# Antibody Fv variants against a LysR-family regulator

The target is a LysR-family helix-turn-helix regulatory protein from Cupriavidus, possibly a single domain of it. The site spans several helices and an arginine-rich loop.

Target sequence: MDQLAAMQIFTNIVDRGGCVRASEALGIPKSVIFRSIILLESQLGARLICRTTRNVRLTEEGAYYYGMCKRILSAIAEADLSEGQNQA

Starting Fv: VH: EVQLVQSGPEVKKPGASIKVSCRASGYTFEVSIVTWVRQAPGQGLEWMGWIIPFYGTGNSAQKFQGRVTMTTDTSTSTAYMEVRSLRSDDTAVYYCARKEFDLGTFKMELYWGQGTLVTVSS VL: DIVMTQSPLSLPVTLGQPASISCRSSRGPLDDDDEISVNWFQQRPGQSPRRLIHNNSQRASGVPDRFSGSGSRTDFTLKISRVEAEDVGVYYCMQSHGTPKTFGQGTKVEIK

Predicted structure:
């Protein structure tokens, strides 16, 4: 799984409050969203989303990784904006 | 090689407070999760809480809220945990553990301090 | 809080023989497709804890392959295929499925 895509999926689950809303926002089936998070957690060796409630809640590892993801994705967006400004 | 070095053992009276330090030596990433776990003599491990130094966010288990404060000093790579209003049942070895994301392996790696014995007796 | 119950609490073993430690959670996962997330730790005498297994069955870096984890729903197991002298110590399960994270009571492994 592409690490950038995994970051986008994870942040959208958090920002939009669940897999259903993330699926709608990204145009990706819910089953793919859920499987992607399971794979990401397995790869990291840590749970990111607390599984004791139906509401989206982050573990401490999740809070840590979410902050990292937002900064990385913001830096990518700034680079794209700078590249677009070079096009006249 | 990452090493976590904690402050030395202390003896305290009930009602006092204790501040345990945990310093990372060598090159360390400032973006980590610092977790505190304690172990009363002859007893098991008890998770206390966590803090992320870079984000300044953290939380403690509900049983410790109100009398445990966790802080960090990123300039010295040191985490602190303070327990106020000590009671005899706070006698324990207090461990810090640091969890760091390693970009090379794409895994969260876990490192432990040596523990700090805090004895609370009258 | 999810309570983790270990058995046995004391486990005398013969060198070179297998050992098995059980851990049960007080609550199962909310979804049928999910599992309680369990880590296993070893604490040798006089030492800090060391993670052996994360996410039920994945060995941590540097952990010998004689250690394995398994389990589903509420029942989890740590196995040592061939006990060595260095395996003496106390073993803890910990759930990281919910908050707060909680440990079992510990299982003391001794060579008999």

All structures and outcomes here are computational, predicted by a model rather than measured in an assay. Numbering is sequential along each chain. Antibody residues are labelled heavy or light, and unlabelled residues belong to the target. Each variant is built on and compared with the working design, the best so far.

## Around Arg47, Glu60 and Tyr64

Light Ser96Asp replaces a CDR-L3 serine that grazes Arg47. The calculation disfavors it, and the starting design is kept. No reliable pose emerges, so contacts cannot explain why an acid fares poorly beside this arginine.

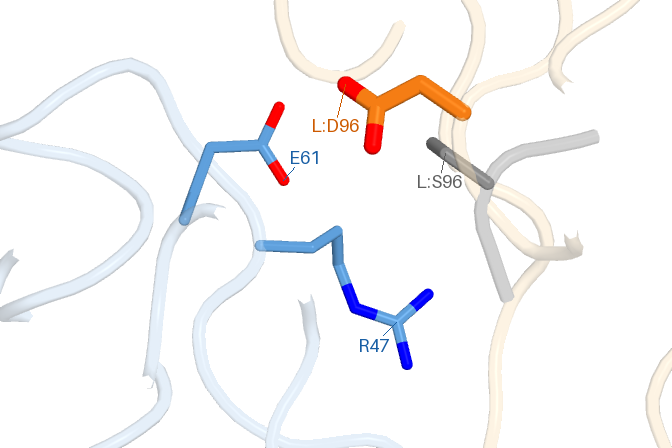
Light Ser96Asp is shown with the old side chain in gray, the new one in orange, and target Arg47 and Glu61 in blue. Dashes in these pictures mark polar contacts in a single prediction; the text counts only contacts that most of the models share.

Heavy Ile33Leu alters a CDR-H1 residue lying against Glu60, Glu61 and Tyr64. The variant is favored by the calculation and becomes the working design. Leucine keeps the same partners, while heavy Trp47 gains a hydrogen bond to Glu60 and heavy Phe101 reaches Met7. Moving the side-chain branch away from the backbone may let neighboring residues settle better.

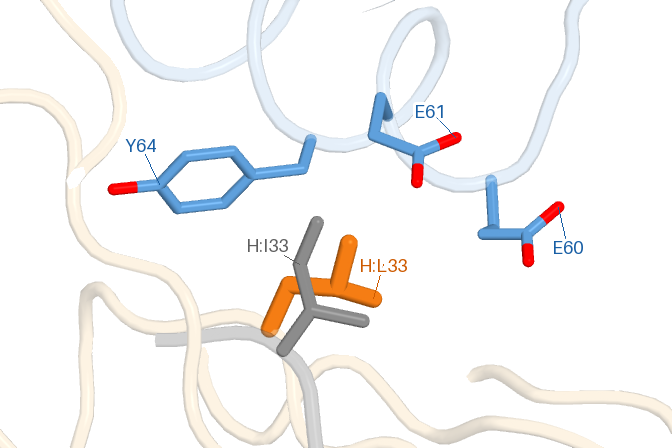
Heavy Ile33Leu is shown with target Glu60, Glu61 and Tyr64.

Heavy Leu33Ile + heavy Glu100Asp restores isoleucine where leucine meets Glu60, Glu61 and Tyr64, and shortens a CDR-H3 acid that skims Tyr64. The pair is strongly disfavored and is discarded. With no dependable pose, the cause is unclear, although the reversion presumably gives up the earlier gain.

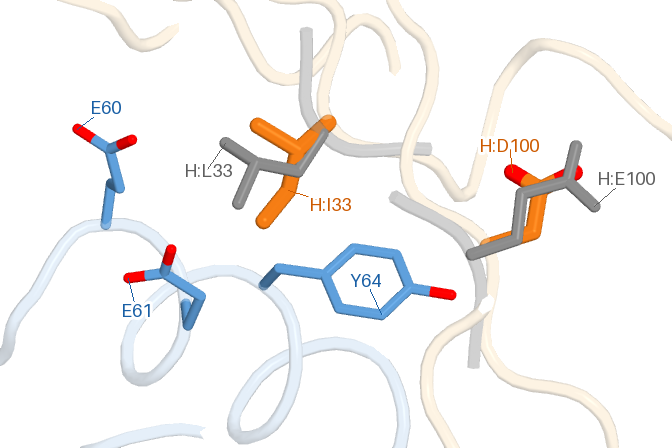
Heavy Leu33Ile + heavy Glu100Asp is shown with target Glu60, Glu61 and Tyr64.

## Arg71, Gly67 and the arginine-rich loop

Heavy Val31Asp changes a CDR-H1 residue whose backbone hydrogen-bonds to Tyr64. The calculation favors this change, which is carried forward. Aspartate keeps that bond, contacts Met68 and forms a salt bridge with Arg71. The charge pairing probably outweighs losses elsewhere, including a hydrogen bond from light Asn55 to Ser42.

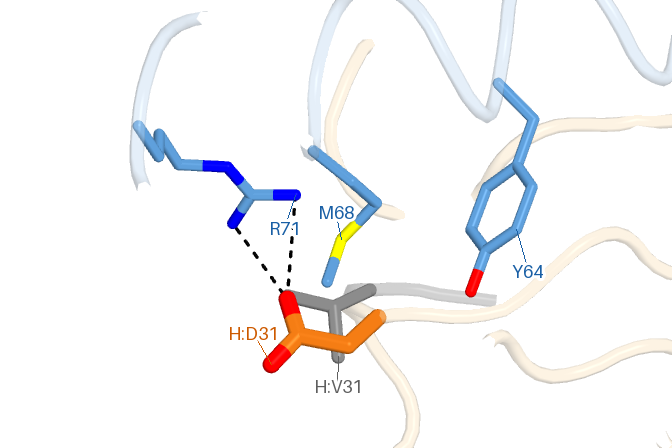
Heavy Val31Asp is shown with target Tyr64, Met68 and Arg71.

Heavy Lys99Val + light His97Asp replaces a CDR-H3 lysine salt-bridged to Glu61 and a CDR-L3 histidine in marginal contact with Arg47, Cys50 and Thr52. Favored by the calculation, the pair joins the working design. The valine gives up the bridge and only brushes Tyr64, whereas the aspartate pairs with Arg47 and hydrogen-bonds to the Arg51 backbone. Heavy Thr35 also gains a hydrogen bond to Glu60, though CDR-H3 loses contact with Met7 and Ala46. An acid plausibly suits the basic loop, but neither change is tested alone.

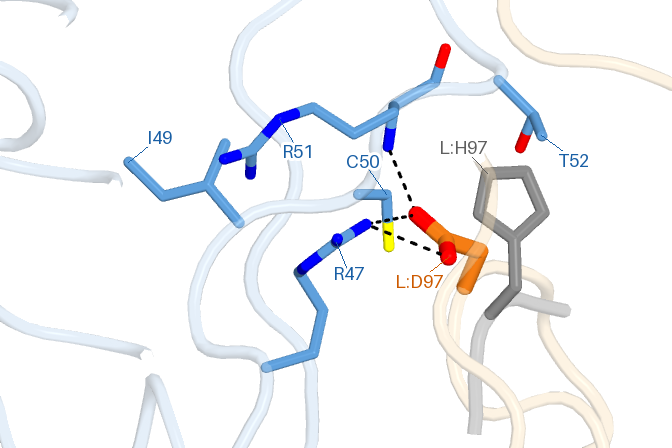
Light His97Asp is shown with target Arg47, Ile49, Cys50, Arg51 and Thr52.

Heavy Tyr55Asn exchanges a CDR-H2 tyrosine that rests on Gly67 and hydrogen-bonds to its backbone. The calculation is indifferent, so tyrosine stays. Asparagine makes no lasting contact, suggesting that the tyrosine's interactions add little to predicted binding.

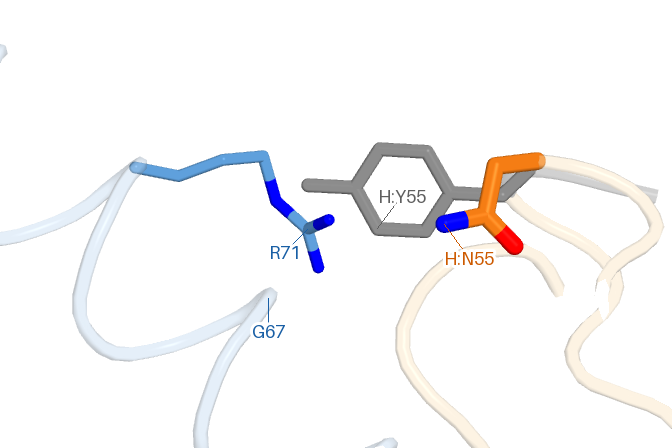
Heavy Tyr55Asn is shown with target Gly67 and Arg71.

Light Ser96Trp enlarges the CDR-L3 serine, which now lightly touches Arg47 and Thr59. This variant is disfavored and set aside. Tryptophan lies against Ala46, Arg47 and Glu61, but light Pro29 loses contact with Arg51. Taken with the aspartate result, this suggests that the position suits a small, neutral side chain.

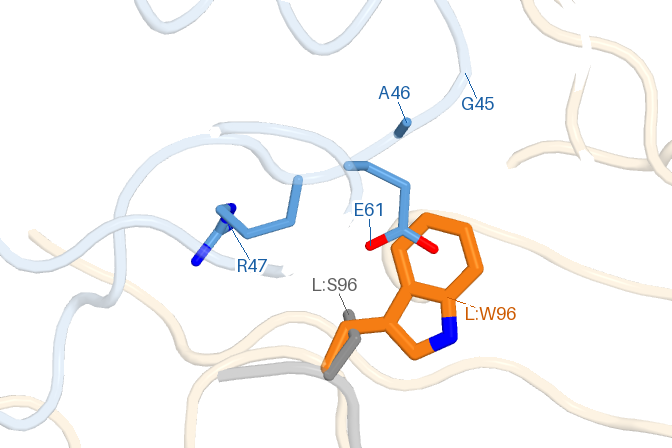
Light Ser96Trp is shown with target Gly45, Ala46, Arg47 and Glu61.

Light Pro29Ala replaces the CDR-L1 proline that sits against Arg51. The result is essentially unchanged, and proline is retained. Alanine makes the same contact, so the ring itself appears dispensable.

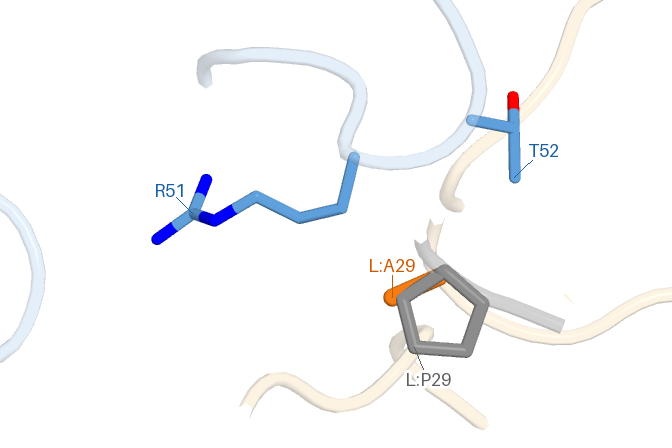
Light Pro29Ala is shown with target Arg51 and Thr52.

Heavy Asp31Tyr + heavy Ile52Met changes the aspartate that pairs with Arg71 and bonds through its backbone to Tyr64, along with a CDR-H2 isoleucine touching Ala63 and Tyr64. The calculation strongly disfavors the combination, and neither change is kept. Methionine retains the isoleucine's partners, and tyrosine keeps the backbone bond but meets Arg71 without a salt bridge. Heavy Phe54 also loses Arg71, and heavy Thr35 its bond to Glu60. Loss of the charge pair is a likely contributor, though the methionine may share responsibility.

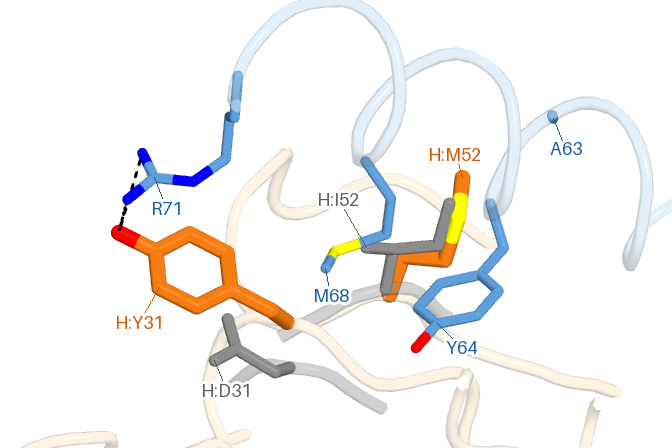
Heavy Asp31Tyr + heavy Ile52Met is shown with target Ala63, Tyr64, Met68 and Arg71.

## The Thr52 and Met7 regions

Light Leu30Ile alters a CDR-L1 residue that lies along Thr52, Thr53 and Arg54 and shares a main-chain hydrogen bond with Arg51. It is neither favored nor disfavored, and leucine remains. Isoleucine reproduces these contacts, so either branching pattern seems to fit.

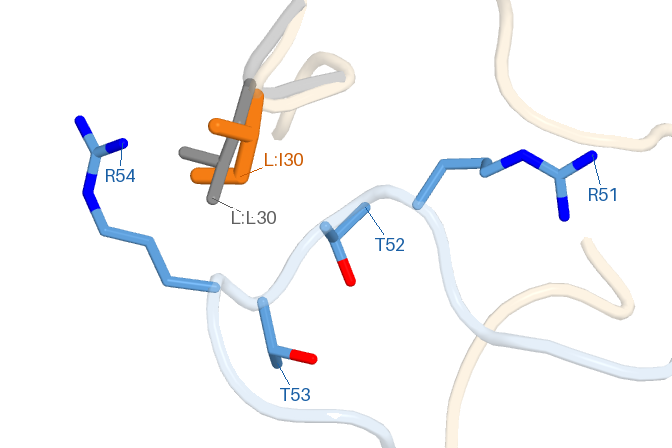
Light Leu30Ile is shown with target Arg51, Thr52, Thr53 and Arg54.

Heavy Leu103Pro replaces a CDR-H3 leucine that just reaches Met7. The calculation shows no real preference, leaving the working design as it is. Proline has no persistent target contact, consistent with a peripheral position.

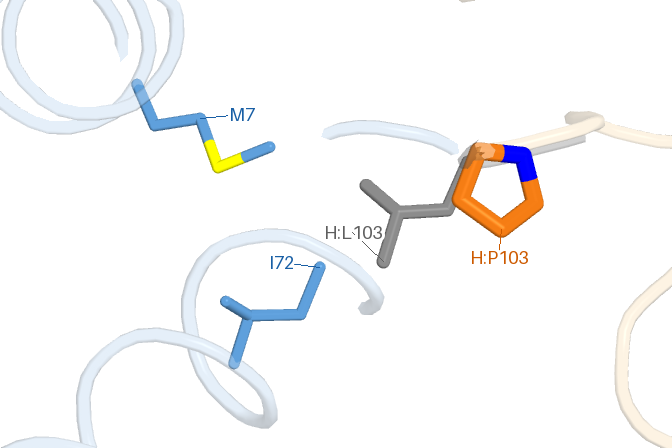
Heavy Leu103Pro is shown with target Met7 and Ile72.

## Glu60, Glu61 and Arg51

Light Lys101Asp reverses the charge of a CDR-L3 lysine that forms salt bridges with Glu60 and Glu61. The change is disfavored by the calculation and is not adopted. Aspartate puts negative charge near Glu60, and heavy Thr35 loses its hydrogen bond there. Repulsion in place of attraction is the probable cause.

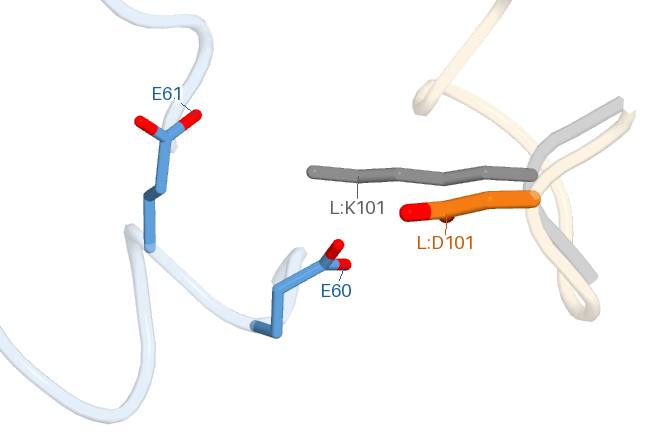
Light Lys101Asp is shown with target Glu60 and Glu61.

Light Pro29Lys puts a long, basic side chain where proline contacts Arg51. The calculation disfavors it, so proline stays. Lysine finds no stable partner on the target. Since alanine keeps the contact and is tolerated, the cost may come from losing it or from placing positive charge near the arginine.

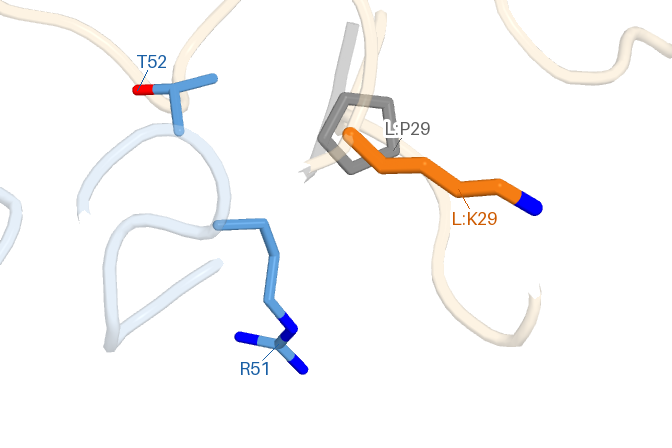
Light Pro29Lys is shown with target Arg51 and Thr52.

## The helix from Tyr64 to Arg71

Heavy Phe54Trp + heavy Tyr55Arg changes adjacent CDR-H2 residues that contact Arg71 and Gly67, respectively. The calculation rates the variant level with the working design, which is kept. Tryptophan still lies against Arg71, and arginine touches Gly67 without the hydrogen bond. This edge of the interface appears to accommodate different side chains.

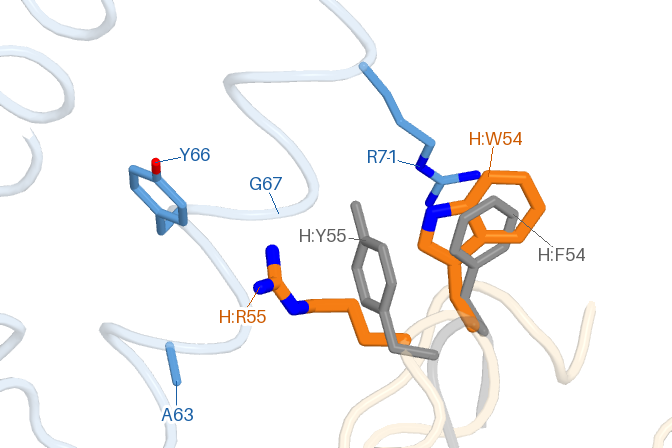
Heavy Phe54Trp + heavy Tyr55Arg is shown with target Ala63, Tyr66, Gly67 and Arg71.

Heavy Phe101Asp replaces a CDR-H3 phenylalanine that sits among Leu44, Tyr64 and Tyr65, its backbone hydrogen-bonded to Tyr64. Strongly disfavored by the calculation, the variant is dropped. Aspartate touches only Tyr64, and the backbone bond is gone. A small, charged group probably leaves this largely nonpolar patch unfilled and is costly to remove from water.

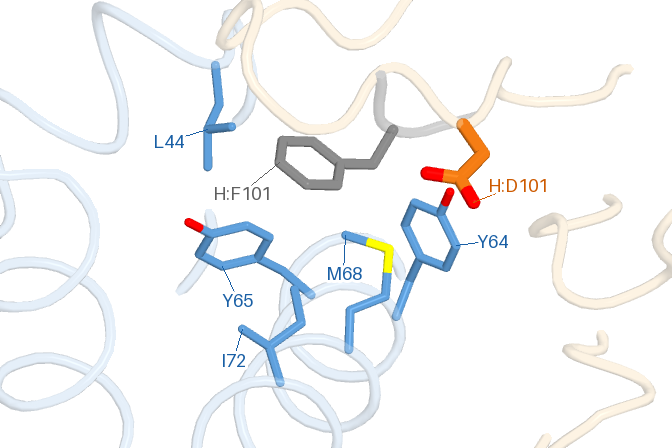
Heavy Phe101Asp is shown with target Leu44, Tyr64, Tyr65, Met68 and Ile72.

## The whole interface

The best design overall carries heavy Val31Asp + heavy Ile33Leu + heavy Lys99Val + light His97Asp. The calculation strongly favors it over the starting design, and its interface is predicted with confidence.

Final Fv: VH: EVQLVQSGPEVKKPGASIKVSCRASGYTFEDSLVTWVRQAPGQGLEWMGWIIPFYGTGNSAQKFQGRVTMTTDTSTSTAYMEVRSLRSDDTAVYYCARVEFDLGTFKMELYWGQGTLVTVSS VL: DIVMTQSPLSLPVTLGQPASISCRSSRGPLDDDDEISVNWFQQRPGQSPRRLIHNNSQRASGVPDRFSGSGSRTDFTLKISRVEAEDVGVYYCMQSDGTPKTFGQGTKVEIK

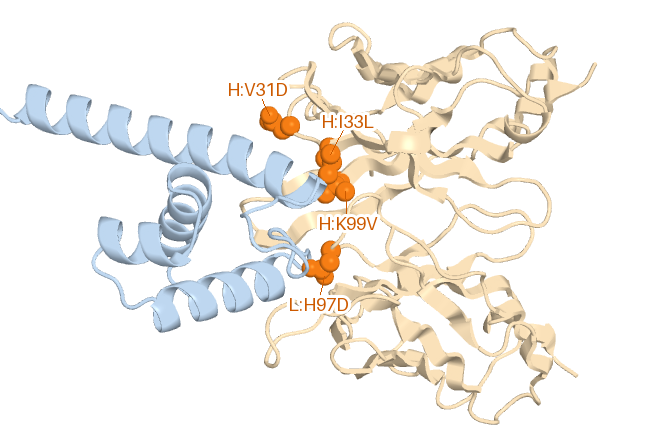
The final complex is shown with the target in pale blue, the antibody in pale orange, and side chains that differ from the start as orange spheres.

The predictions favor a nonpolar center flanked by complementary charges. At the center, heavy Phe101, heavy Phe106 and heavy Met108 cover the surface around Leu44 and Tyr64, although only the first is varied here. Leucine is preferred to isoleucine at heavy 33. Around them, the favored arrangement has an acid at heavy 31 facing Arg71 and a lysine at light 101 facing Glu60 and Glu61. An acid at light 97 facing Arg47 also fits, though it is favored only as part of a pair with heavy Val99.

Heavy 54, heavy 55, heavy 103 and light 30 tolerate the changes tried without gain. The predictions argue against aspartate at heavy 101 or light 101, lysine at light 29, and a bulky or acidic replacement for light Ser96.